# Design review: a minibinder against the RusA junction resolvase

The residue that gives this site its character is an acidic one, an aspartate in a target loop that the starting binder meets with two arginines. The target is the bacterial crossover junction endodeoxyribonuclease RusA, an enzyme that cuts four-way DNA junctions. The structures and the binding outcomes below all come from a prediction model; nothing here has been measured in an assay.

Target sequence: MSELIASFYAYGDPAPQGSLKHVGGGRLVDSSRRLRPWRQLVTAAAREALRVSGQTEPHLGPVQVLAVLTVPKPKSAPKRIQTWPSKRPDVDKLARAILDALTDAGVWHDDAQVVELTAVKVYPDEHPLALPTTGAYIQIWSVTE

Starting binder, 78 residues: MKKVDVMFRDPETRKVARFTAKLKPGESVEFPFEDYLIEVELEEVDGEPPVAVLEILKKDKKGNYKPVGIQVNEILEQ

Predicted complex (target, then binder):
């Protein structure tokens, strides 16, 4: 039924899409200065994963995406107790950045093809698919119909 | 040249290897680690600092190395 199109690890600092903050004087700026480098890191990883799989054209059908986002654990959090990152950045904004990066990589023609998105925000090593440091683990699956 | 200092963790055993090299953009180096062969390349990213791209190969039952994964790391500032 489903086949793996691509999977990869990207080690960097996950950044949310569309987060703005005030910087004084009534101005708004993107609160994540790492968004562009983060998105380009993910795009590079996706392009390499597609190259290795031998895919040369964007996928045409429906897809499912798993995105496991490993974010920094605050120093004030208990080191010996597994906890969940229930603070900013919002997981949907992190996922938005991932989908935009995958579109840029040519995984699909349009991210409207994503019929199922699973996005999980975790601390390092506190989930089976969490990385040992910050970054993302991404899987993209075709849906057979 | 750029110093590349990256970590690979075996997803099955969770054992860690650390690789260090100085590379020019487009240059690569291979690191053996157990049944893996890790090819590390420094890749230019348009308008951004370069990244380290790791192509992860693993020896199959026939003894041939097959690609099993892609890892990309940001290059840490000096």
């Amino acid at each position: 039924m489903s086949e793996l199109i691509a999977s990869f690890y990207a080690y960097g600092d996950p950044a949310p899409q569309g987060s703005l903050k005030h910087v004084g004087g009534g101005r708004l700026v993107d609160s994540s200065r790492r968004l562009r480098p983060w998105r380009q890191l993910v795009t590079a990883a996706a392009r390499e994963a597609l190259r290795v799989s031998g895919q040369t054209e964007p996928h045409l059908g429906p897809v499912q995406v798993l995105a496991v986002l490993t974010v920094p654990k605050p120093k004030s959090a208990p080191k010996r107790i597994q906890t969940w990152p229930s603070k900013r950045p919002d997981v949907d904004k992190l996922a938005r950045a991932i989908l935009d990066a995958l579109t840029d990589a040519g995984v699909w023609h349009d991210d409207a093809q994503v019929v199922e998105l699973t996005a999980v925000k975790v601390y390092p090593d506190e989930h089976p698919l969490a990385l040992p440091t910050t970054g993302a683990y991404i899987q993209i699956w075709s849906v057979t119909e | 040249m750029k110093k590349v200092d990256v970590m690979f963790r075996d997803p099955e055993t969770r054992k860690v290897a650390r690789f260090t090299a100085k590379l020019k953009p487009g240059e690569s180096v291979e690191f053996p680690f157990e049944d893996y062969l890790i090819e590390v390349e420094l890749e230019e990213v348009d308008g951004e600092p370069p990244v380290a791209v790791l192509e992860i190969l693993k020896k199959d039952k026939k003894g041939n190395y097959k690609p099993v994964g892609i890892q990309v790391n940001e290059i840490l500032e000096q």

The aspartate is the target's Asp125, paired with binder Arg9 and Arg14. Nearby, binder Met7 rests on the target's Pro132. Binder strand 6 pairs backbone to backbone with the target strand holding Tyr9 and Tyr11, while strand 5 and the loop before it face the target helices from Arg36 to Val52. Each candidate below is compared with the parent sequence, meaning the best design so far.

## Arg9 to Lys with Glu48 to Phe

Following Arg9 to Lys and Glu48 to Phe, this binder is predicted to bind the target far more weakly. In the parent sequence, strand 1 residue Arg9 pairs with the target's Asp125, hydrogen-bonds to the backbone of Ala130 and lies against Pro132. Binder Glu48, in a loop, pairs with the target's Arg36 and also touches Pro37 and Gln40. The model cannot place this candidate reliably, so its new contacts are unknown. Phenylalanine gives up the negative charge facing Arg36, which may contribute, but the two substitutions are not separated. The parent sequence stands.

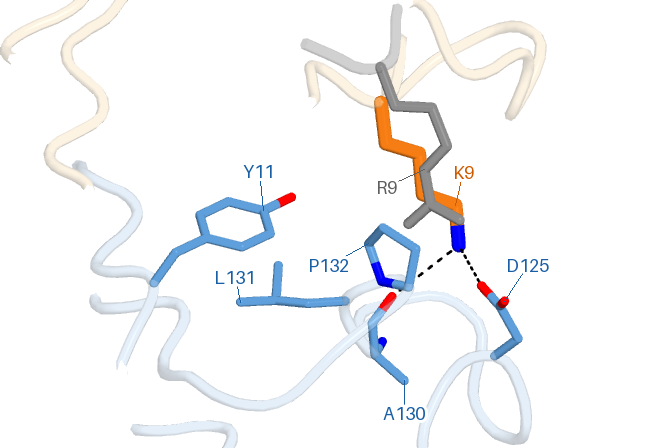
Arg9 to Lys near the target's Asp125, Ala130 and Pro132, with the old side chain gray, the new one orange and the target's residues blue. In every panel, a dashed line is a polar contact in that particular model; the text goes by what most predictions agree on, which may be fewer bonds.

## Glu55 to Asp with Ile70 to Met

There is reason to expect that Glu55 to Asp and Ile70 to Met make predicted binding to the target much weaker. Glu55, on binder strand 5, forms a salt bridge with the target's Arg51. Ile70, on strand 6, sits among the target's Phe8, Glu48, Ala49 and Val52 while its backbone pairs with Tyr9. The candidate's placement is uncertain, so neither replacement's contacts can be read. Methionine is longer and more flexible than isoleucine and may suit this spot less well, though the shortened acid could matter too. The parent sequence is kept.

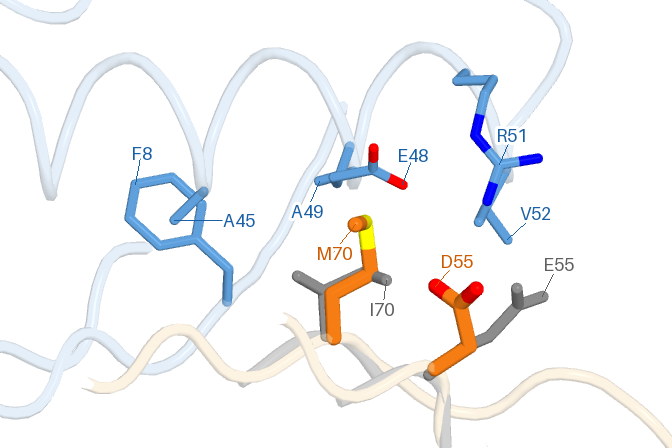
Glu55 to Asp and Ile70 to Met, laid onto the earlier design's pose, near the target's Arg51, Phe8, Glu48 and Val52.

## Glu43 to Asp with Val53 to Ile

Introduce Glu43 to Asp and Val53 to Ile and what you get is a predicted decline in binding. On strand 4, binder Glu43 starts close to the target's Glu48, an unfavorable like-charge pairing; Asp43 has no steady contact. On strand 5, Ile53 still rests on the target's Glu48, as Val53 does. Elsewhere, binder Val45 loses Gln40, and binder Glu48 loses its salt bridge with Arg36 and its contact with Pro37. Those losses fit the decline, but the contacts do not show which substitution causes them. The parent sequence is unchanged.

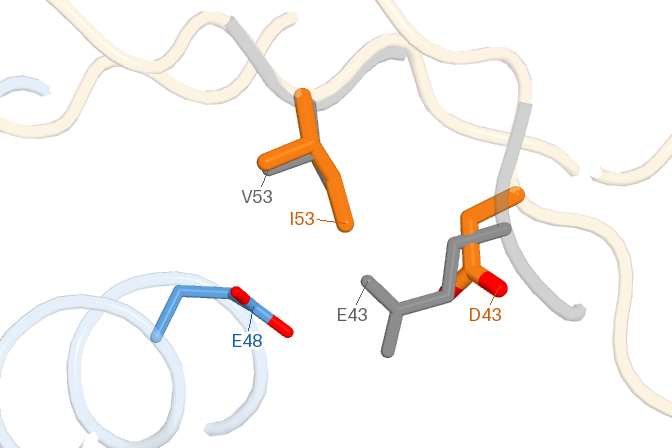
Glu43 to Asp and Val53 to Ile near the target's Glu48.

## Glu43 to Lys with Gln71 to Met

Once Glu43 to Lys and Gln71 to Met are in the sequence, affinity is predicted to be far lower. Lysine at position 43 replaces a like charge near the target's Glu48 with an opposite one, which looks attractive on paper. Gln71, on strand 6, lies against the target's Tyr9 and Tyr11, and methionine removes its polar amide. That loss of polarity may hurt, but the predicted arrangement is too unsure to confirm it or to clear Lys43. The parent sequence carries on.

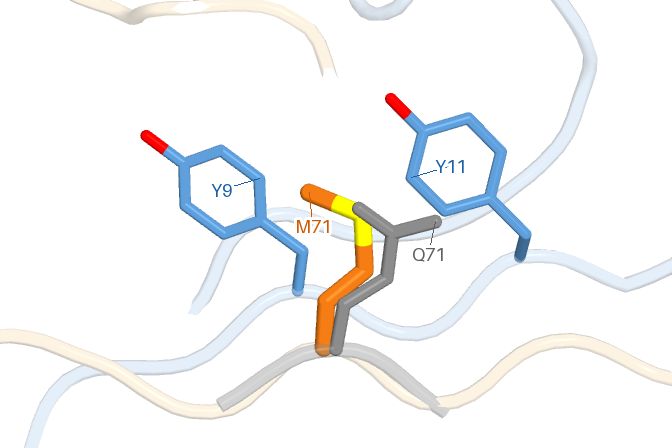
Gln71 to Met near the target's Tyr9 and Tyr11.

## Gln71 to Asp with Val72 to Lys

Following Gln71 to Asp and Val72 to Lys, this binder is predicted to bind the target far more weakly. Gln71 again starts against the target's two tyrosines. Its neighbor Val72 pairs through its backbone with Tyr9 and Tyr11, and its side chain rests on the target's Leu41 and Ala45. No trustworthy new contacts are available. A likely problem is the lysine, which puts a charge where the parent sequence has a nonpolar contact, though Asp71 also adds a charge and is not tested alone. The parent sequence remains in place.

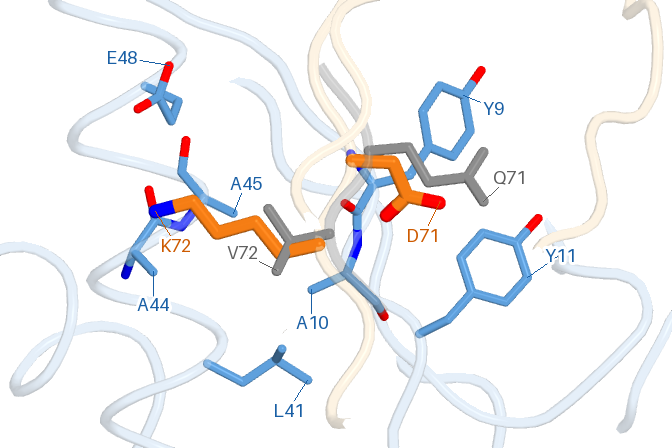
Gln71 to Asp and Val72 to Lys, laid onto the earlier design's pose, near the target's Tyr9, Tyr11, Leu41 and Ala45.

## Met7 to Glu with Glu74 to Leu

There is reason to expect that Met7 to Glu and Glu74 to Leu make predicted binding to the target much weaker. Met7, on strand 1, makes a nonpolar contact with the target's Pro132. Glu74, near the end of strand 6, pairs through its backbone with Tyr11, touches Gly12 and forms a salt bridge with the target's Arg34. The model is not sure how the candidate docks. Glutamate's charge is a poor match for Pro132, and leucine cannot keep the salt bridge; either could contribute. The parent sequence does not change.

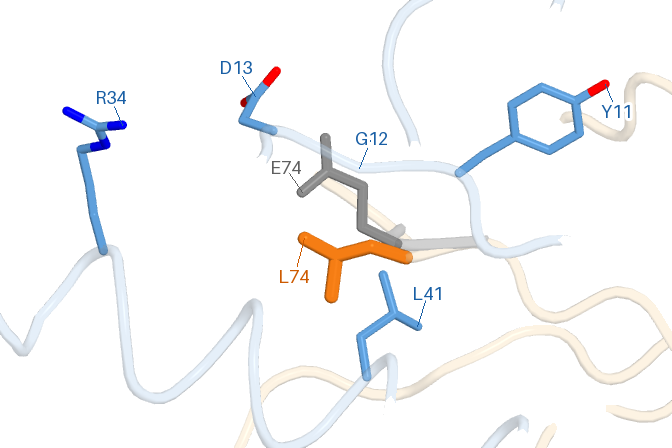
Glu74 to Leu near the target's Tyr11, Gly12 and Arg34.

## Glu55 to Val with Ile70 to Val

Introduce Glu55 to Val and Ile70 to Val and what you get is a large predicted improvement in binding. Glu55 gives up its salt bridge with the target's Arg51, and Val55 instead rests on the target's Glu48 and Val52. Val70 keeps every listed contact of Ile70: Phe8, Glu48, Ala49 and Val52, plus the backbone pairing with Tyr9. The new nonpolar contact between Val55 and Val52 is a plausible source of the gain, but the smaller side chain at position 70 arrives with it and may share the credit. Both substitutions join the parent sequence.

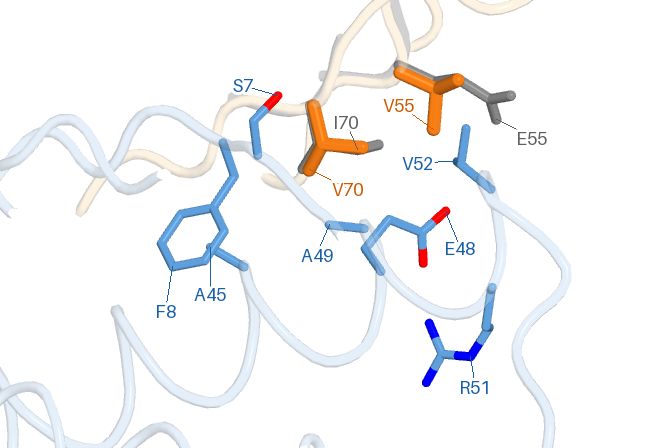
Glu55 to Val and Ile70 to Val near the target's Phe8, Glu48, Arg51 and Val52.

## Glu48 to Lys with Val51 to Arg

Once Glu48 to Lys and Val51 to Arg are in the sequence, affinity is predicted to be far lower. Binder Glu48 pairs with the target's Arg36; Lys48 finds no steady partner. Val51, on strand 5, rests on the target's Leu41, whereas Arg51 makes only slight contact with Gln40, Leu41 and Ala44. Contacts also disappear between binder Met7 and Tyr11, Val45 and Gln40, and Val55 and the target's Glu48. Placing positive charge near Arg36 probably works against binding, though Arg51 may be as much to blame. The parent sequence is retained.

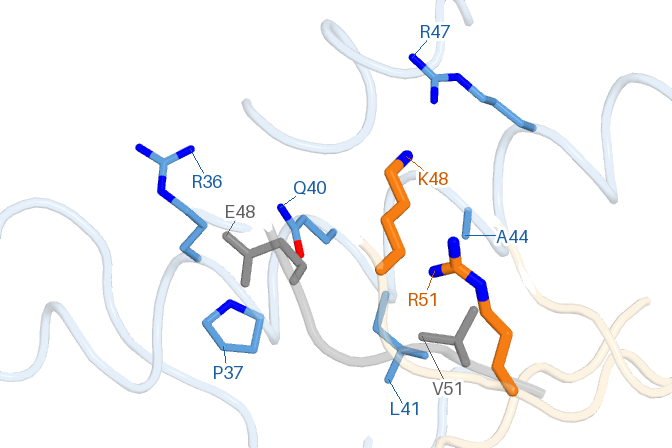
Glu48 to Lys and Val51 to Arg near the target's Arg36, Pro37, Gln40 and Leu41.

## Met7 to Lys with Pro67 to Tyr

Following Met7 to Lys and Pro67 to Tyr, this binder is predicted to bind the target far more weakly. In the parent sequence Met7 touches the target's Tyr11 as well as Pro132, and Pro67, on strand 6, sits against Val52. The candidate's pose is too doubtful to show what the new side chains do. Lysine brings a charge to a largely nonpolar contact, which may be costly; the much larger tyrosine is an untested alternative explanation. The parent sequence holds.

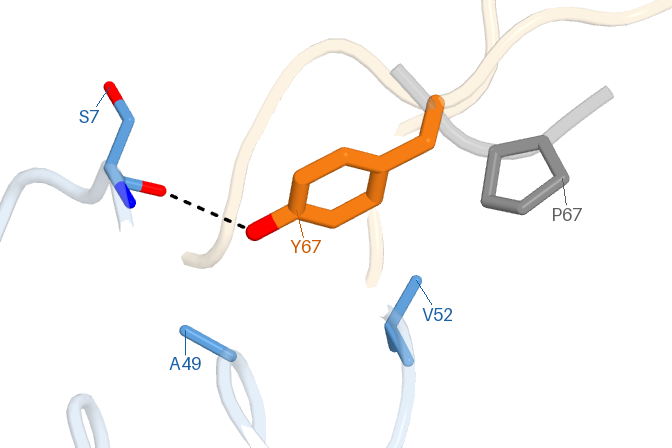
Pro67 to Tyr near the target's Ser7, Ala49 and Val52.

## Pro11 to Phe with Glu74 to Val

There is reason to expect that Pro11 to Phe and Glu74 to Val make predicted binding to the target much weaker. Pro11 is a loop residue in only light contact with the target's Tyr9, and Glu74 pairs through its backbone with Tyr11 and touches Gly12. In the candidate the whole binder sits differently: Phe11 lies among the target's Gln64, Val65, Leu66, Glu116 and Trp141, and Val74 scarcely reaches Tyr11. The large aromatic ring may favor that other surface, at the expense of the original site. The parent sequence is still the reference.

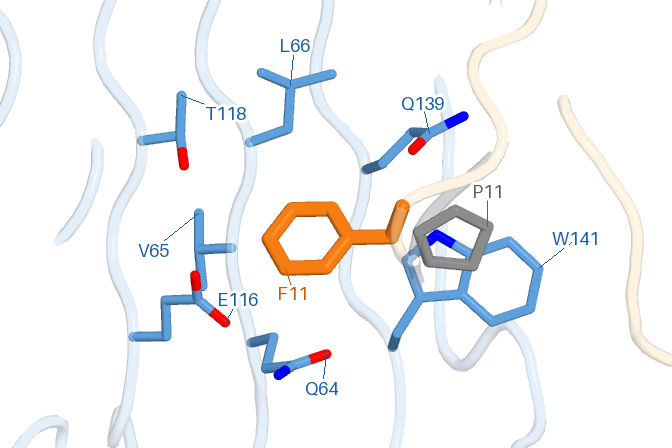
Pro11 to Phe near the target's Val65, Leu66, Glu116 and Trp141, with the old binder laid onto the new pose.

## Glu48 to Leu with Val72 to Leu

Introduce Glu48 to Leu and Val72 to Leu and what you get is a predicted decline in binding. Leu48 touches the target's Pro37, Gln40 and Leu41 but cannot pair with Arg36. Leu72 keeps the backbone pairing with Tyr9 and Tyr11 and adds Ala44 to its contacts with Leu41 and Ala45. Binder Val45 moves from Gln40 to Ala44, and the backbone of Asp46 hydrogen-bonds to Gln40. Met7 loses Tyr11, and Val55 loses the target's Glu48. The missing charge at position 48 may outweigh the added nonpolar contact. The parent sequence stays as it is.

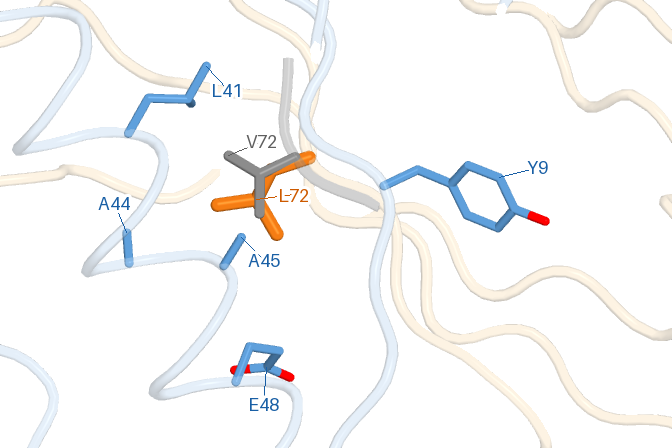
Val72 to Leu near the target's Tyr9, Leu41, Ala44 and Ala45.

## Glu48 to Trp with Val70 to Met

Once Glu48 to Trp and Val70 to Met are in the sequence, affinity is predicted to be far lower. Tryptophan replaces the acid that faces the target's Arg36, and methionine replaces the compact valine set among Phe8, Glu48, Ala49 and Val52. The predicted complex is not dependable enough to read new contacts. Methionine's length and flexibility may again be a poor fit at position 70, but the bulky, uncharged tryptophan clouds the comparison. The parent sequence goes forward untouched.

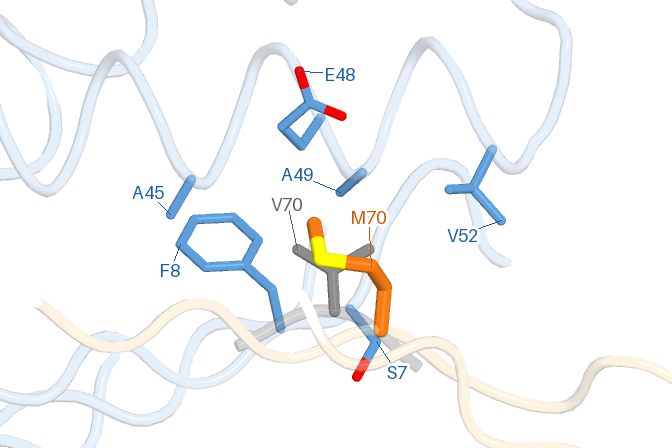
Val70 to Met near the target's Phe8, Glu48, Ala49 and Val52.

## Pro49 to Gln with Val51 to Leu

Following Pro49 to Gln and Val51 to Leu, this binder is predicted to bind the target more strongly. Pro49, in the loop before strand 5, has no steady contact; the side chain of Gln49 hydrogen-bonds to the backbone of the target's Pro37 and also rests on that residue. Leu51 keeps Val51's contact with Leu41. There is a price: binder Val45 loses Gln40, and binder Glu48 loses Arg36, salt bridge included. Glutamine's polar side chain offers a bond proline cannot, a likely help, though Leu51 may contribute. Both substitutions enter the parent sequence.

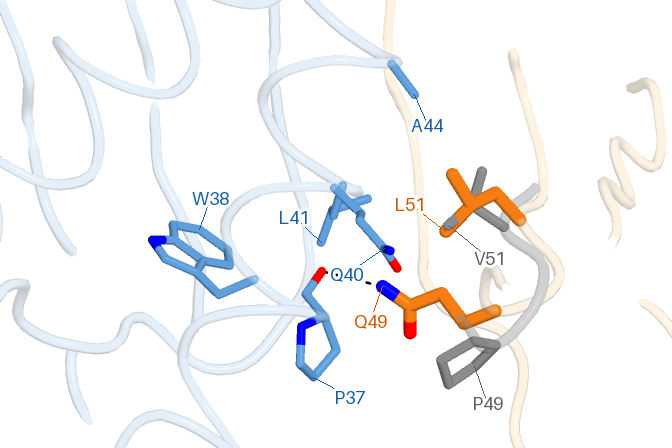
Pro49 to Gln and Val51 to Leu near the target's Pro37, Gln40 and Leu41.

## Phe8 to Tyr with Glu41 to Arg

There is reason to expect that Phe8 to Tyr and Glu41 to Arg make predicted binding to the target stronger. Position 8, on strand 1, has no steady contact before or after. Glu41, on strand 4, also starts without one, but Arg41 forms a salt bridge with the target's Glu48, despite sitting near the like charge of Arg51. Met7 loses its contact with Tyr11. The new pairing of opposite charges is the likeliest reason for the gain, although Tyr8 is not tested apart from it. Both substitutions are carried forward.

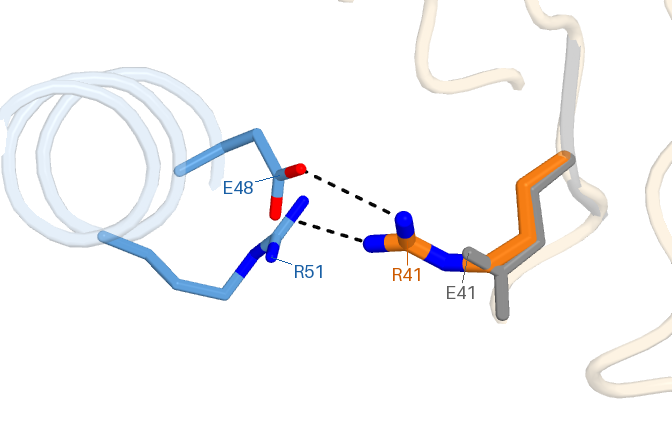
Glu41 to Arg near the target's Glu48 and Arg51.

## Val53 to Ile with Ile75 to Val

Introduce Val53 to Ile and Ile75 to Val and what you get is essentially no predicted shift in binding. Ile53 rests on the target's Glu48 just as Val53 does, and position 75, in a loop, has no steady contact either way. Valine and isoleucine are similar nonpolar side chains, so a small effect is unsurprising. The result also makes Val53 to Ile a less likely culprit in its earlier pairing with Glu43 to Asp, though the parent sequence differs. These substitutions are not adopted.

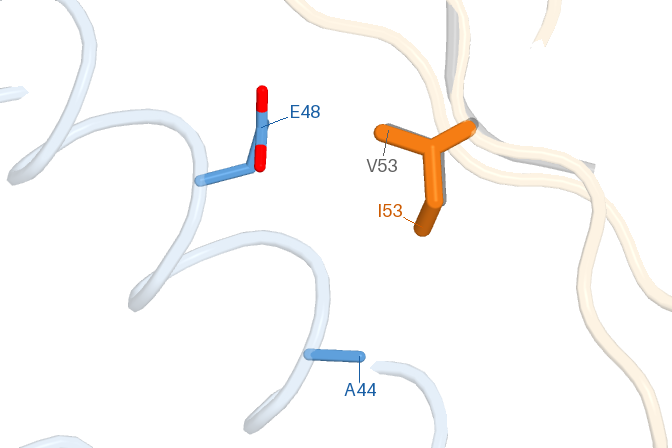
Val53 to Ile near the target's Ala44 and Glu48.

## Val40 to Ile with Lys62 to Asn

Once Val40 to Ile and Lys62 to Asn are in the sequence, affinity is predicted to be about unchanged. Position 40 is on strand 4 and position 62 is in a loop; neither has a steady target contact before or after. With no interface role to alter, even the loss of lysine's charge appears to matter little. The parent sequence is kept.

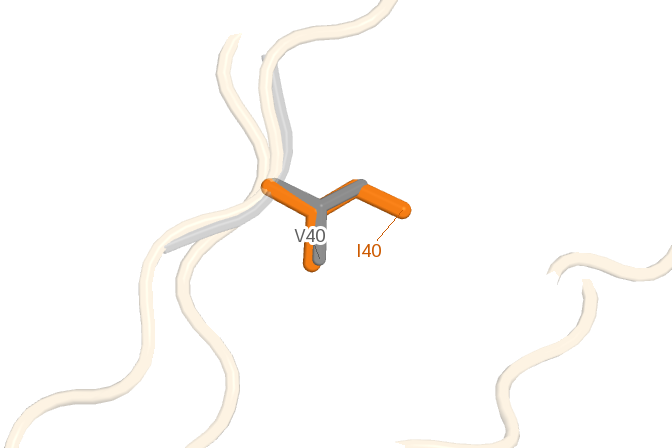
Val40 to Ile, with no target residue close enough to be drawn.

## Asp10 to Asn with Glu74 to Pro

Following Asp10 to Asn and Glu74 to Pro, this binder is predicted to bind the target about as strongly as before. Position 10, on strand 1, has no steady contact in either version. Pro74 loses the backbone pairing with Tyr11 and the contact with Gly12, but rests on the target's Leu41. Gln49 gains hydrogen bonds to Gln40, one of them from its backbone, and Leu51 also reaches Gln40, while Val70 loses Val52. These gains may offset the losses. The parent sequence remains.

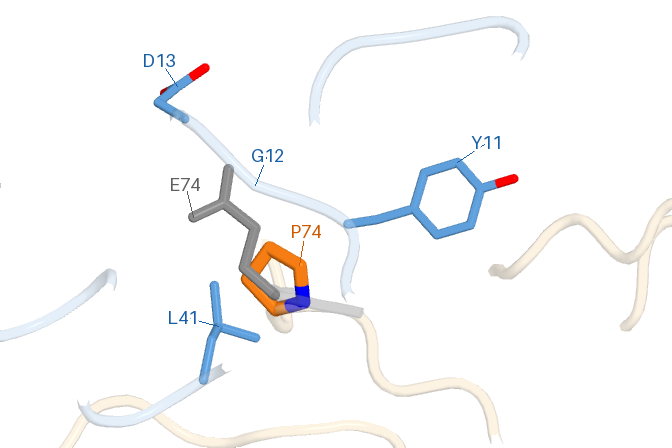
Glu74 to Pro near the target's Tyr11, Gly12 and Leu41.

## Glu48 to Arg with Pro67 to Arg

There is reason to expect that Glu48 to Arg and Pro67 to Arg make predicted binding to the target weaker. Binder Glu48 now touches only Gln40, and Arg48 keeps that contact but comes near the like charge of the target's Arg47. Arg67 still rests on Val52, as Pro67 does. Met7 regains Tyr11, while the backbone of Gly47 loses its hydrogen bond to Arg36 and Val55 loses Val52. Repulsion between Arg48 and Arg47 may explain part of the decline; Arg67's share is unknown. The substitutions are not carried forward.

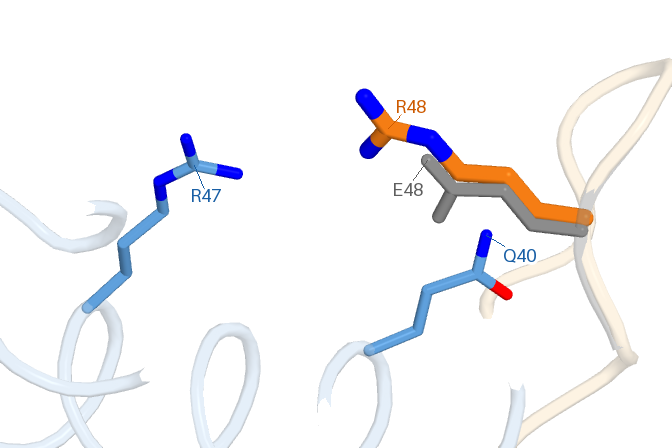
Glu48 to Arg near the target's Gln40 and Arg47.

## The best design

The best design overall is the candidate that adds Phe8 to Tyr and Glu41 to Arg to the earlier Glu55 to Val, Ile70 to Val, Pro49 to Gln and Val51 to Leu. Its binding is predicted to be far stronger than the starting binder's, and its modelled interface is confident.

Final binder: MKKVDVMYRDPETRKVARFTAKLKPGESVEFPFEDYLIEVRLEEVDGEQPLAVLVILKKDKKGNYKPVGVQVNEILEQ

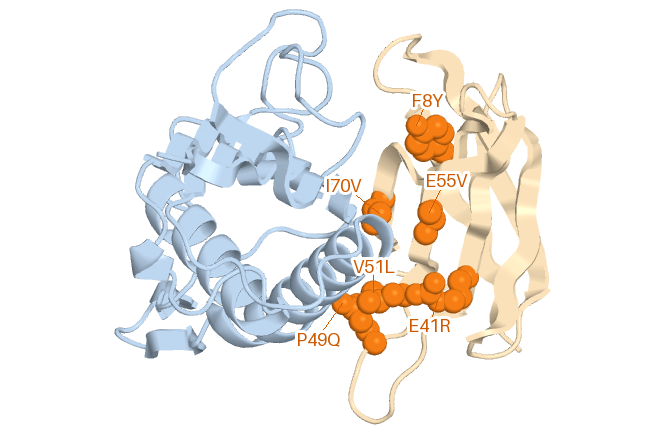
The whole final complex, with the target pale blue, the binder pale orange and the side chains that differ from the start shown as orange spheres.

## What this target wants from a binder

The predictions favor keeping strand 6 paired with the target strand at Tyr9 and Tyr11. Within it, position 70 favors compact, branched valine over methionine, which appears in two poor candidates. Position 72 favors valine against Leu41 and Ala45; lysine and leucine both come with declines. Glutamine is the safest choice at 71. Position 74 tolerates proline, but its leucine and valine candidates do badly.

On strand 5, the predictions favor nonpolar side chains: valine at 55 near Val52, and leucine at 51 on Leu41, where arginine accompanies a large decline. Valine or isoleucine serves at 53. At 49, glutamine is favored for its bond to Pro37, and at 41, arginine for its pairing with the target's Glu48.

Binder Glu48 is best left acidic. Every replacement tried, whether aromatic, aliphatic or basic, comes with a decline, though always beside another substitution, and the design improves even after its salt bridge with Arg36 is lost. Met7 should stay nonpolar, since both charged replacements accompany large declines. Arg9 and Arg14 are worth keeping opposite Asp125, although Arg9 is tested only once, in company, and Arg14 never. What the predictions advise against is charge on the nonpolar contacts, added positive charge near Arg36 and Arg47, and a large aromatic at position 11, which may draw the binder to another surface.